# Fitting a minibinder to an oily helix and an open strand edge

How can one small protein cover a greasy surface and also satisfy polar backbone groups that would otherwise bond to water? That was the problem posed by a DUF3244 domain-containing protein from Ornithobacterium rhinotracheale, where the site combined a hydrophobic helix, a strand edge and several loops.

The target sequence: MKKNKFPHILGALFFAILLISCKNTVNSQDINMPLVINPEYRIYDTHGERGYEVSFTLKQKSPRPVAIVLNKIKQNLSDNDYQGKSYHFNVITHTKIKDYKIEVYNSTPNGLIYKDKDTYYLQPIFFNLKN

The starting binder, 63 residues long: DIKLVYNTREAMINAAMSLFYELMRDDITREDMAEFKRFIERFSDEELRRLIRLLYQMLEAQQ

Here is the predicted structure of the unmutated complex.
Amino acid sequence: MKKNKFPHILGALFFAILLISCKNTVNSQDINMPLVINPEYRIYDTHGERGYEVSFTLKQKSPRPVAIVLNKIKQNLSDNDYQGKSYHFNVITHTKIKDYKIEVYNSTPNGLIYKDKDTYYLQPIFFNLKN
Amino acid sequence: DIKLVYNTREAMINAAMSLFYELMRDDITREDMAEFKRFIERFSDEELRRLIRLLYQMLEAQQ
């Protein structure tokens, strides 16, 4: 049952960012990441596999993400996961396939991971759950 | 550590939504997320950057 605290949470967040306005620390460092258009997923459970069927479009082809984090699952991306700017792939949460490793990240927000040289960058993305 | 990146206003709003969702996951509904989005869409770019830093710090503190 939802508790009616949500408006107070929003007010507290706004008040808190006013209090920290004098503590500008780090500029976001810029690799030029494409805008993610229509980030969506649905849950599937078929043929001994469970997971998320994910789709989104990047506004530009480069740079390409190297991994996705979705609901605490990290999965590497490959050339099979996209055509042009459009991505469509499954994030597997459970499978009977031996030797398939499911990488779990507990505190990492959902998003796309990019690599530039030796540095990894997370672009946090809110993926819309669909039926 | 993974460095966070959000280089446009649209990316900043989406990043704030992703971070807030992760922070509130067990207690938040789709309707709450839509209300959160409407609330932060009025923020300036600087306020959005501060919000993202705050939310990320709160997530790290949960560890």

Every structure and outcome here was computed, and none was measured.

The binder had three helices. Its N-terminal segment paired with the target's Y120 and L122, its first helix lay against the target's P109 and P124 to F126, and its other helices met the hydrophobic one. Each round altered the template, meaning the best design so far, and was judged against it.

## 1. D32P

We began in the binder's second helix, where D32 rested against the target's F6. Proline there made no appreciable predicted difference, and the template stayed. P32 had no steady target contact, while binder N7 traded its hydrogen bond with target N32 for one to the backbone of I31. Aspartate is a poor partner for an aromatic ring, so probably little was given up.

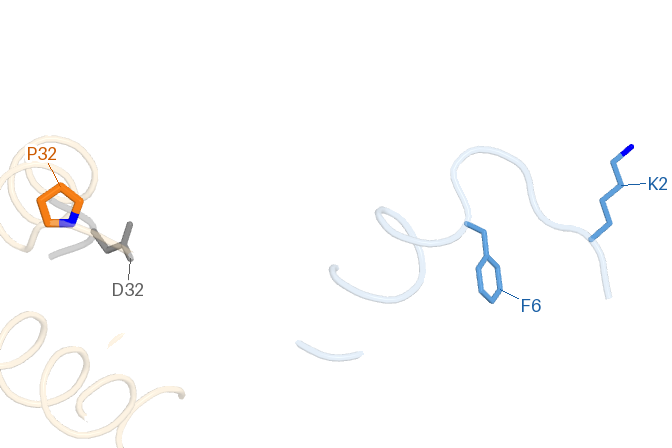
D32P near target K2 and F6, with the old side chain gray, the new one orange and target residues blue. Each close-up shows one of several predicted models, with close polar atoms joined by dashes; some don't hold up in repeat predictions, and the text doesn't count them.

## 2. L19N

L19, in the binder's first helix, lay against the target's P109. Changing it to asparagine brought a predicted loss, and the variant could not be placed reliably on the target. A proline ring offers a nonpolar surface, which presumably suited leucine better than a water-loving amide.

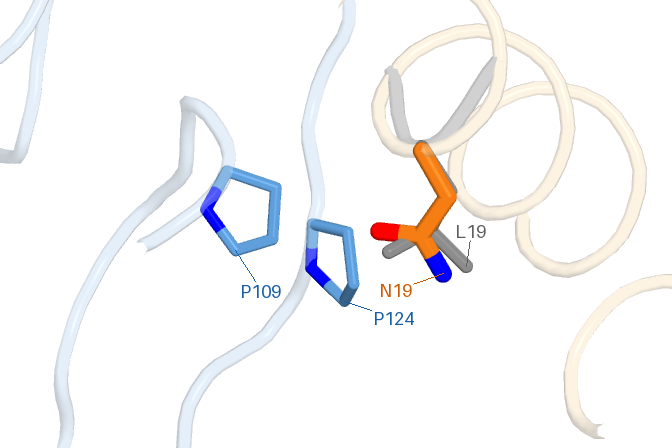
L19N near target P109 and P124, with the variant laid onto the earlier design's pose.

## 3. F36Y

Back in the second helix, F36 touched the target's L10. Tyrosine left the prediction essentially level and was not kept. Y36 still met L10, and binder R50 picked up a contact with target I17. The ring apparently did the same job with or without a hydroxyl.

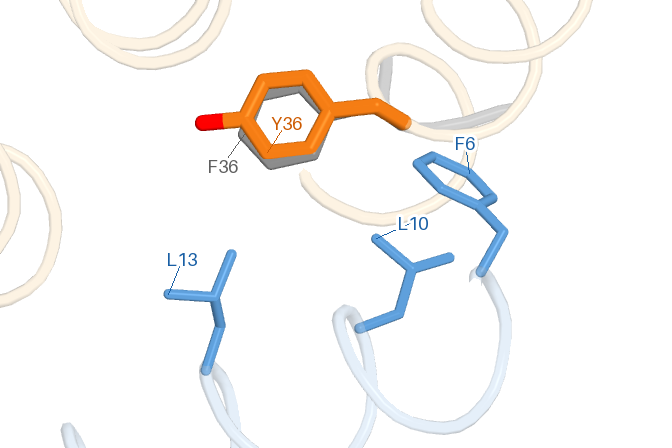
F36Y beside target F6, L10 and L13.

## 4. F39Y

One turn along, binder F39 sat against the target's L10 and F14. Tyrosine here produced neither a predicted gain nor a loss, so the template stood. Y39 kept that packing and hydrogen-bonded to the L10 backbone, while binder L4 reached target P124. The new bond may only have repaid the cost of taking the hydroxyl out of water.

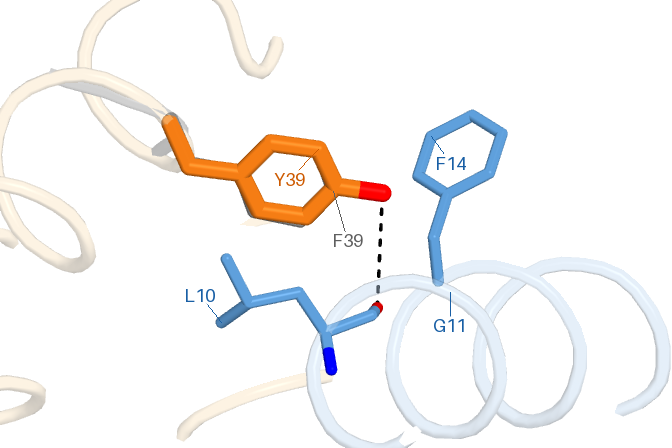
F39Y beside target L10, G11 and F14.

## 5. Y21V

In the first helix, Y21 leaned on the target's F126. Valine caused a large predicted loss. No dependable bound arrangement emerged, so we could only infer the reason: a short, branched side chain lacks the reach and flat face of a ring, and is also less comfortable in a helix.

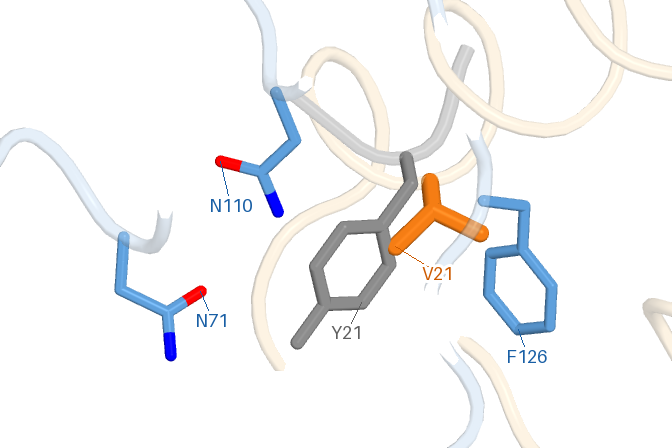
Y21V near target N71, N110 and F126.

## 6. I13V

I13 belonged to the same binder helix but had no lasting contact with the target. Trimming it to valine was neutral in the prediction and was not adopted. V13 also stayed clear of the target, although binder L4 again touched target P124. Removing a little bulk away from the interface seemed harmless.

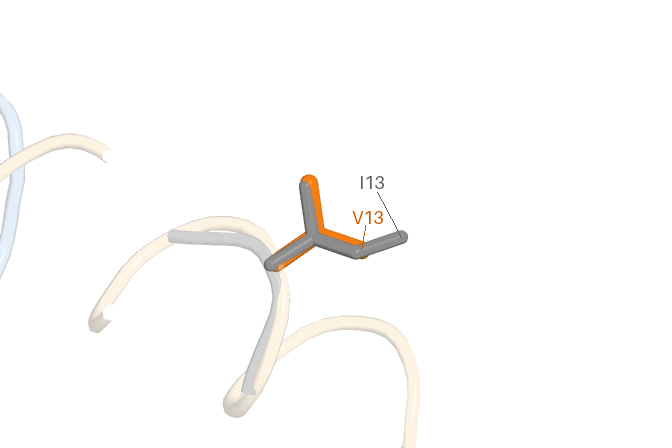
I13V, with no target residue close enough to be drawn.

## 7. T8I

T8, in the binder loop leading into the first helix, only grazed the target's L35. A large predicted loss followed the change to isoleucine, and the model no longer settled on a clear complex. So faint a contact did not explain this. Threonine often caps the start of a helix with its hydroxyl, and isoleucine may have removed such support.

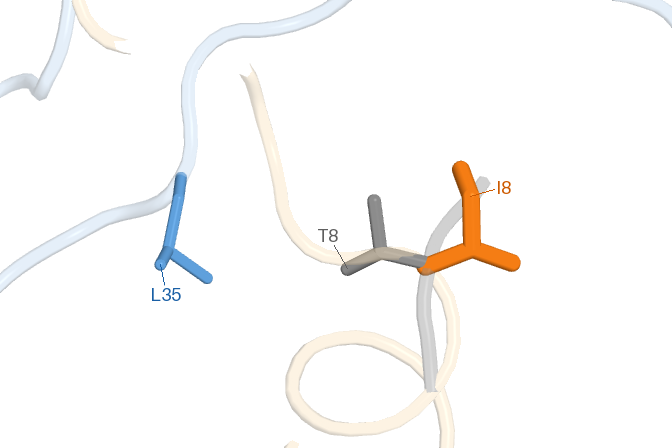
T8I near target L35, with the variant superimposed on the earlier design's pose.

## 8. E46S

E46, in the binder's third helix, held no steady target contact. With serine the prediction hardly moved, and we kept the template. S46 was just as detached, suggesting that the charge here mattered little to the interface.

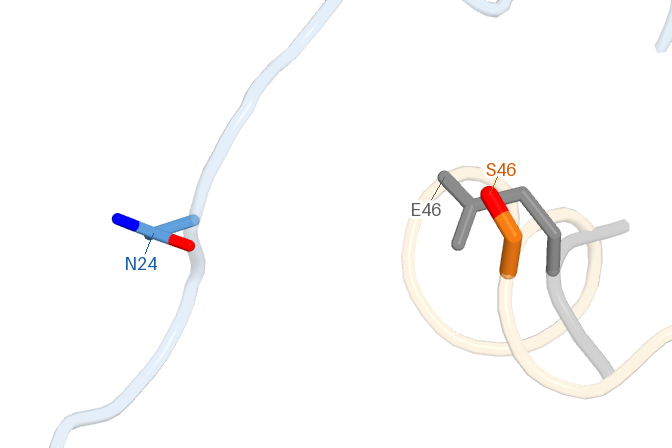
E46S near target N24.

## 9. S18N

Binder S18, in the first helix, hydrogen-bonded to the target backbone at N110 and I125 and nestled against P124, I125 and F126. Asparagine gave a large predicted loss, with no trustworthy placement on the target. It can form hydrogen bonds too, but its larger amide probably did not fit a space that held a small hydroxyl so closely.

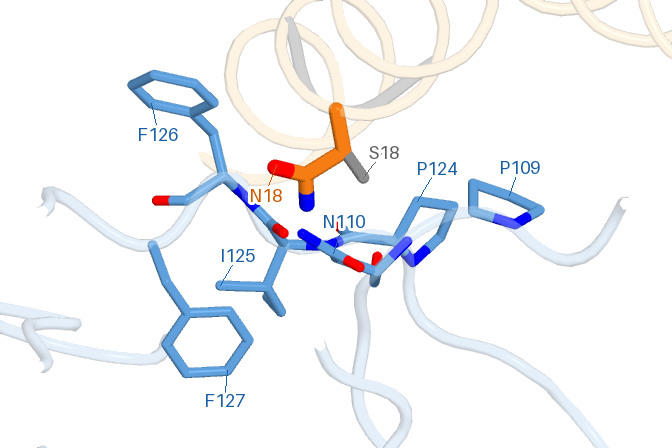
S18N among target P109, N110 and P124 to F127, with the variant overlaid on the earlier design's pose.

## 10. R30Q

In the binder's second helix, R30 donated a hydrogen bond to the backbone of the target's L129. Glutamine delivered a predicted gain, and this variant became the template. Q30 merely brushed L129, while binder R50 came against target I17. That contact had also appeared with F36Y, to no benefit, so the contacts left the gain unexplained. Removing a positive charge near the target's K130 may have helped.

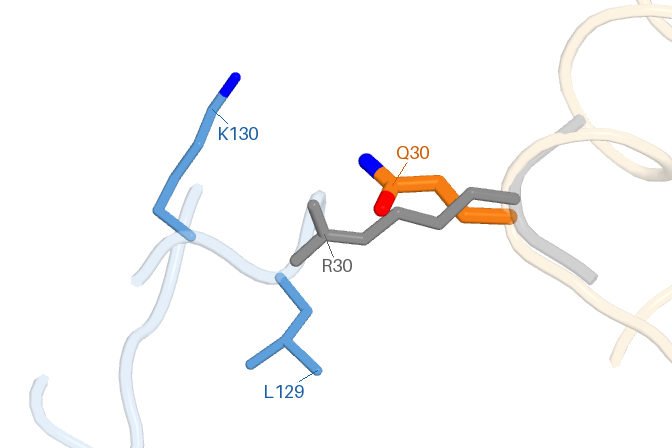
R30Q near target L129 and K130.

## 11. A11Q

A11, early in the binder's first helix, just skimmed the target's L35 and Q123. The change to glutamine yielded a large predicted gain and was carried forward alongside R30Q. Q11 hydrogen-bonded to the backbone of target M33. Its slender, flexible side chain probably brought an amide to a loop that alanine could neither reach well nor bond with.

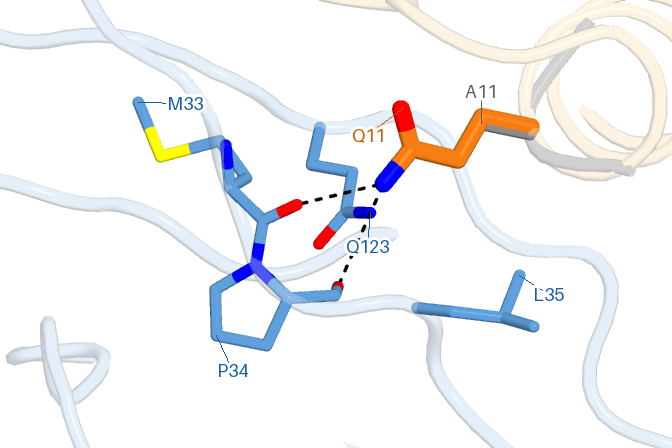
A11Q beside target M33, P34, L35 and Q123.

## 12. N14Q/D32E

This round lengthened two binder side chains by one carbon each. N14, in the first helix, had bonded to the target's F126 backbone at the start, but now only grazed V36 and P124 to F126. D32 still rested on target F6.

The pair produced a predicted gain, and both changes entered the template. Q14 hydrogen-bonded to the target's V36 backbone and lay against I125. E32 stayed on F6, joined by binder I28. Extra reach was a plausible explanation, but neither change was tested alone, so neither could take the credit.

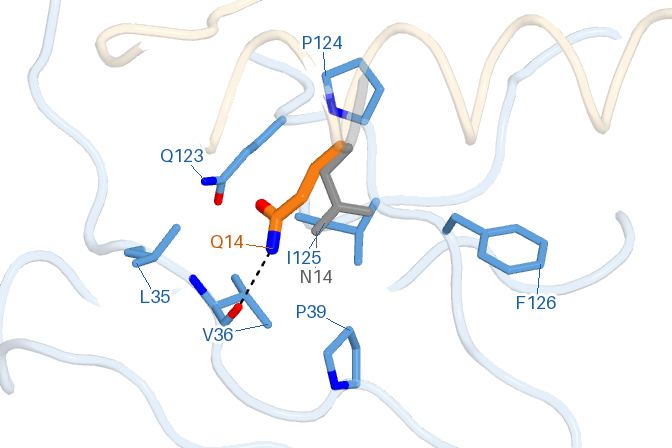
N14Q among target L35, V36, P39 and Q123 to F126.

## 13. Q11S/F43M

In this template, binder Q11 bonded to the target backbone at M33 and P34, and F43, in the loop after the second helix, covered target F14 and I17. Serine and methionine together gave a predicted loss and were dropped.

S11 barely reached target L35 and Q123, much like the original alanine, and M43 kept I17 but left F14. Binder N7 lost its bond to the target's M33 backbone and I28 left F6, although binder D27 formed a backbone bond with target M1. The shorter polar side chain, the missing ring or both could have been responsible.

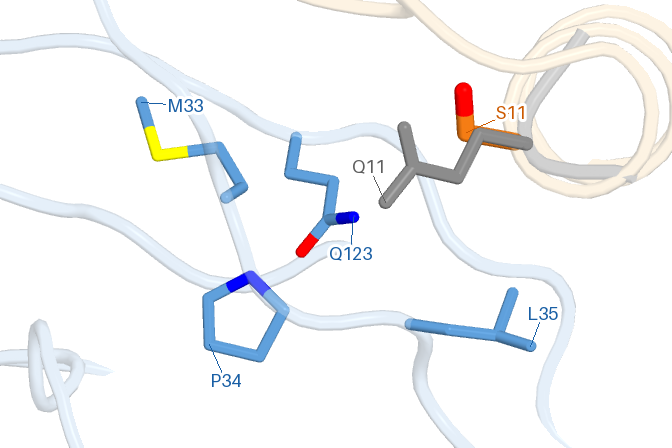
Q11S beside target M33, P34, L35 and Q123.

## 14. E47Q

E47, in the binder's third helix, lay against the target's I17. The prediction was indifferent to glutamine, and the template was retained. Q47 touched the same residue, suggesting that the contact relied on the carbon chain they share more than on charge.

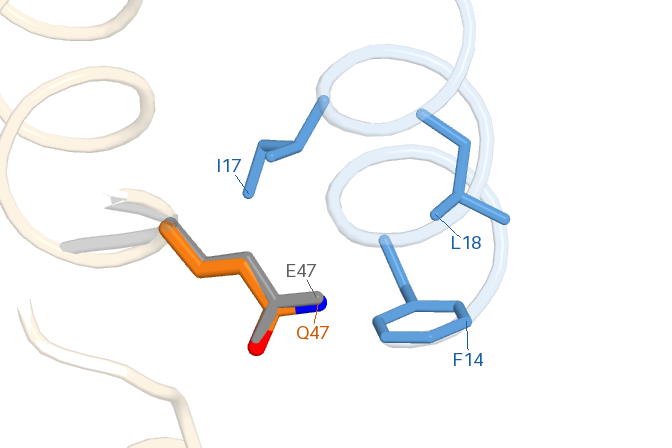
E47Q near target F14, I17 and L18.

## 15. Q11Y/R50A

Here tyrosine replaced binder Q11, with its bonds to the target's M33 and P34 backbone, and alanine replaced R50, which leaned on target I17 from the third helix. The result was a large predicted loss, and the template stayed.

Yet Y11 hydrogen-bonded to the backbone of target M33, P34 and L35 and pressed against them, while A50 touched I20 instead of I17. These contacts did not account for the loss. The ring may have strained the fit, or arginine may have supported the interface or the fold; the round could not separate these possibilities.

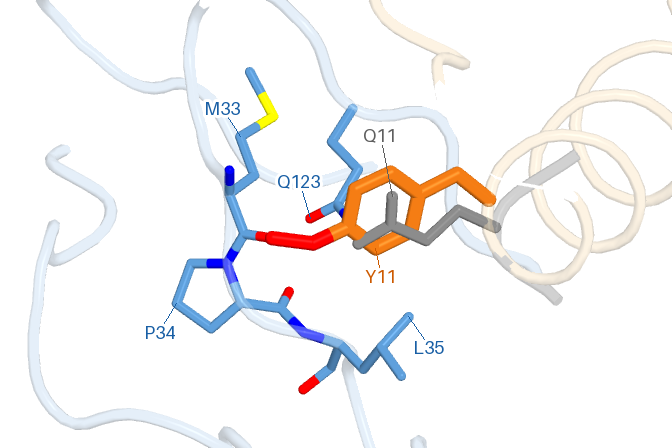
Q11Y beside target M33, P34, L35 and Q123.

## 16. K3R

In the binder's N-terminal segment, K3 formed a salt bridge with target D30, touched T119 and Y121, and paired backbone to backbone with Y120 and L122. Arginine came out about even in the prediction and was not kept. R3 lost the salt bridge but preserved the rest, which suggested that pairing and packing mattered more.

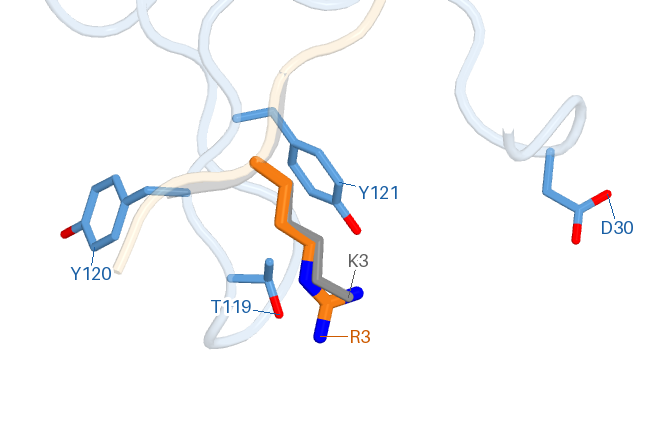
K3R near target D30, T119, Y120 and Y121.

## 17. E22D/Q63P

E22, in the binder's first helix, formed a salt bridge with target K72 and touched P109, while the C-terminal Q63 met target S107. Aspartate and proline together left no clear predicted gain or loss, and the template held. D22 maintained its predecessor's contacts, whereas P63 had no stable partner. The shorter acid apparently sufficed and the terminal contact seemed dispensable, though opposing effects could have cancelled.

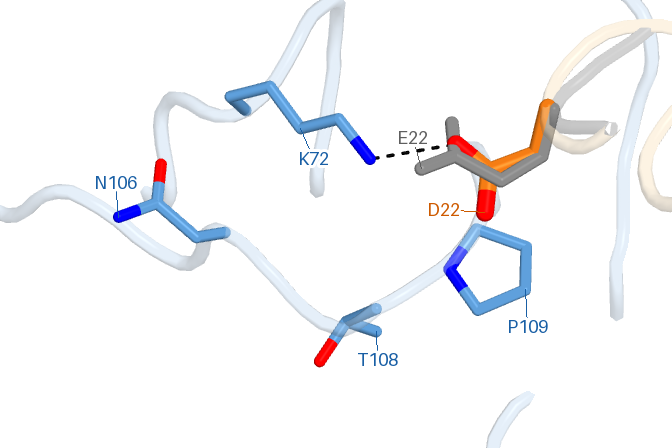
E22D near target K72, N106, T108 and P109.

The best design was therefore the template from round 12, carrying A11Q/N14Q/R30Q/D32E. It showed a large predicted gain over the start, with a confidently modelled interface.

Its sequence: DIKLVYNTREQMIQAAMSLFYELMRDDITQEEMAEFKRFIERFSDEELRRLIRLLYQMLEAQQ

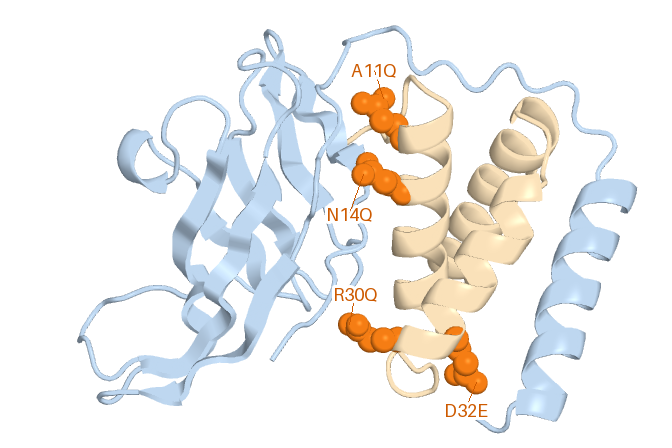
The final complex, with the target pale blue, the binder pale orange and side chains that differ from the start as orange spheres.

## What this target wants from a binder

The predictions favored a first helix that combined close packing with bonds to the target's backbone. That meant a small serine at binder position 18, a nonpolar leucine at 19 against target P109, and an aromatic ring at 21 against target F126. They also favored glutamine at 11, reaching the target's M33 loop, and threonine at 8. Glutamine at 30 was preferred to arginine for uncertain reasons, and Q14 and E32 were supported only as a pair.

Around this core, the modelled interface retained backbone pairing from binder positions 3 and 5, an acid at 22 facing target K72, and aromatic residues at 20, 36, 39 and 43 along the hydrophobic helix. Tyrosine was tolerated at 36 or 39, as were the individual changes tried at 3, 13, 46 and 47.

The predictions argued against enlarging position 18, making 19 polar, shrinking 21 or putting isoleucine at 8, and against both paired changes that replaced Q11. Added contacts alone were an unreliable guide: the predictions appeared to favor side chains whose size and polarity matched their place on the target.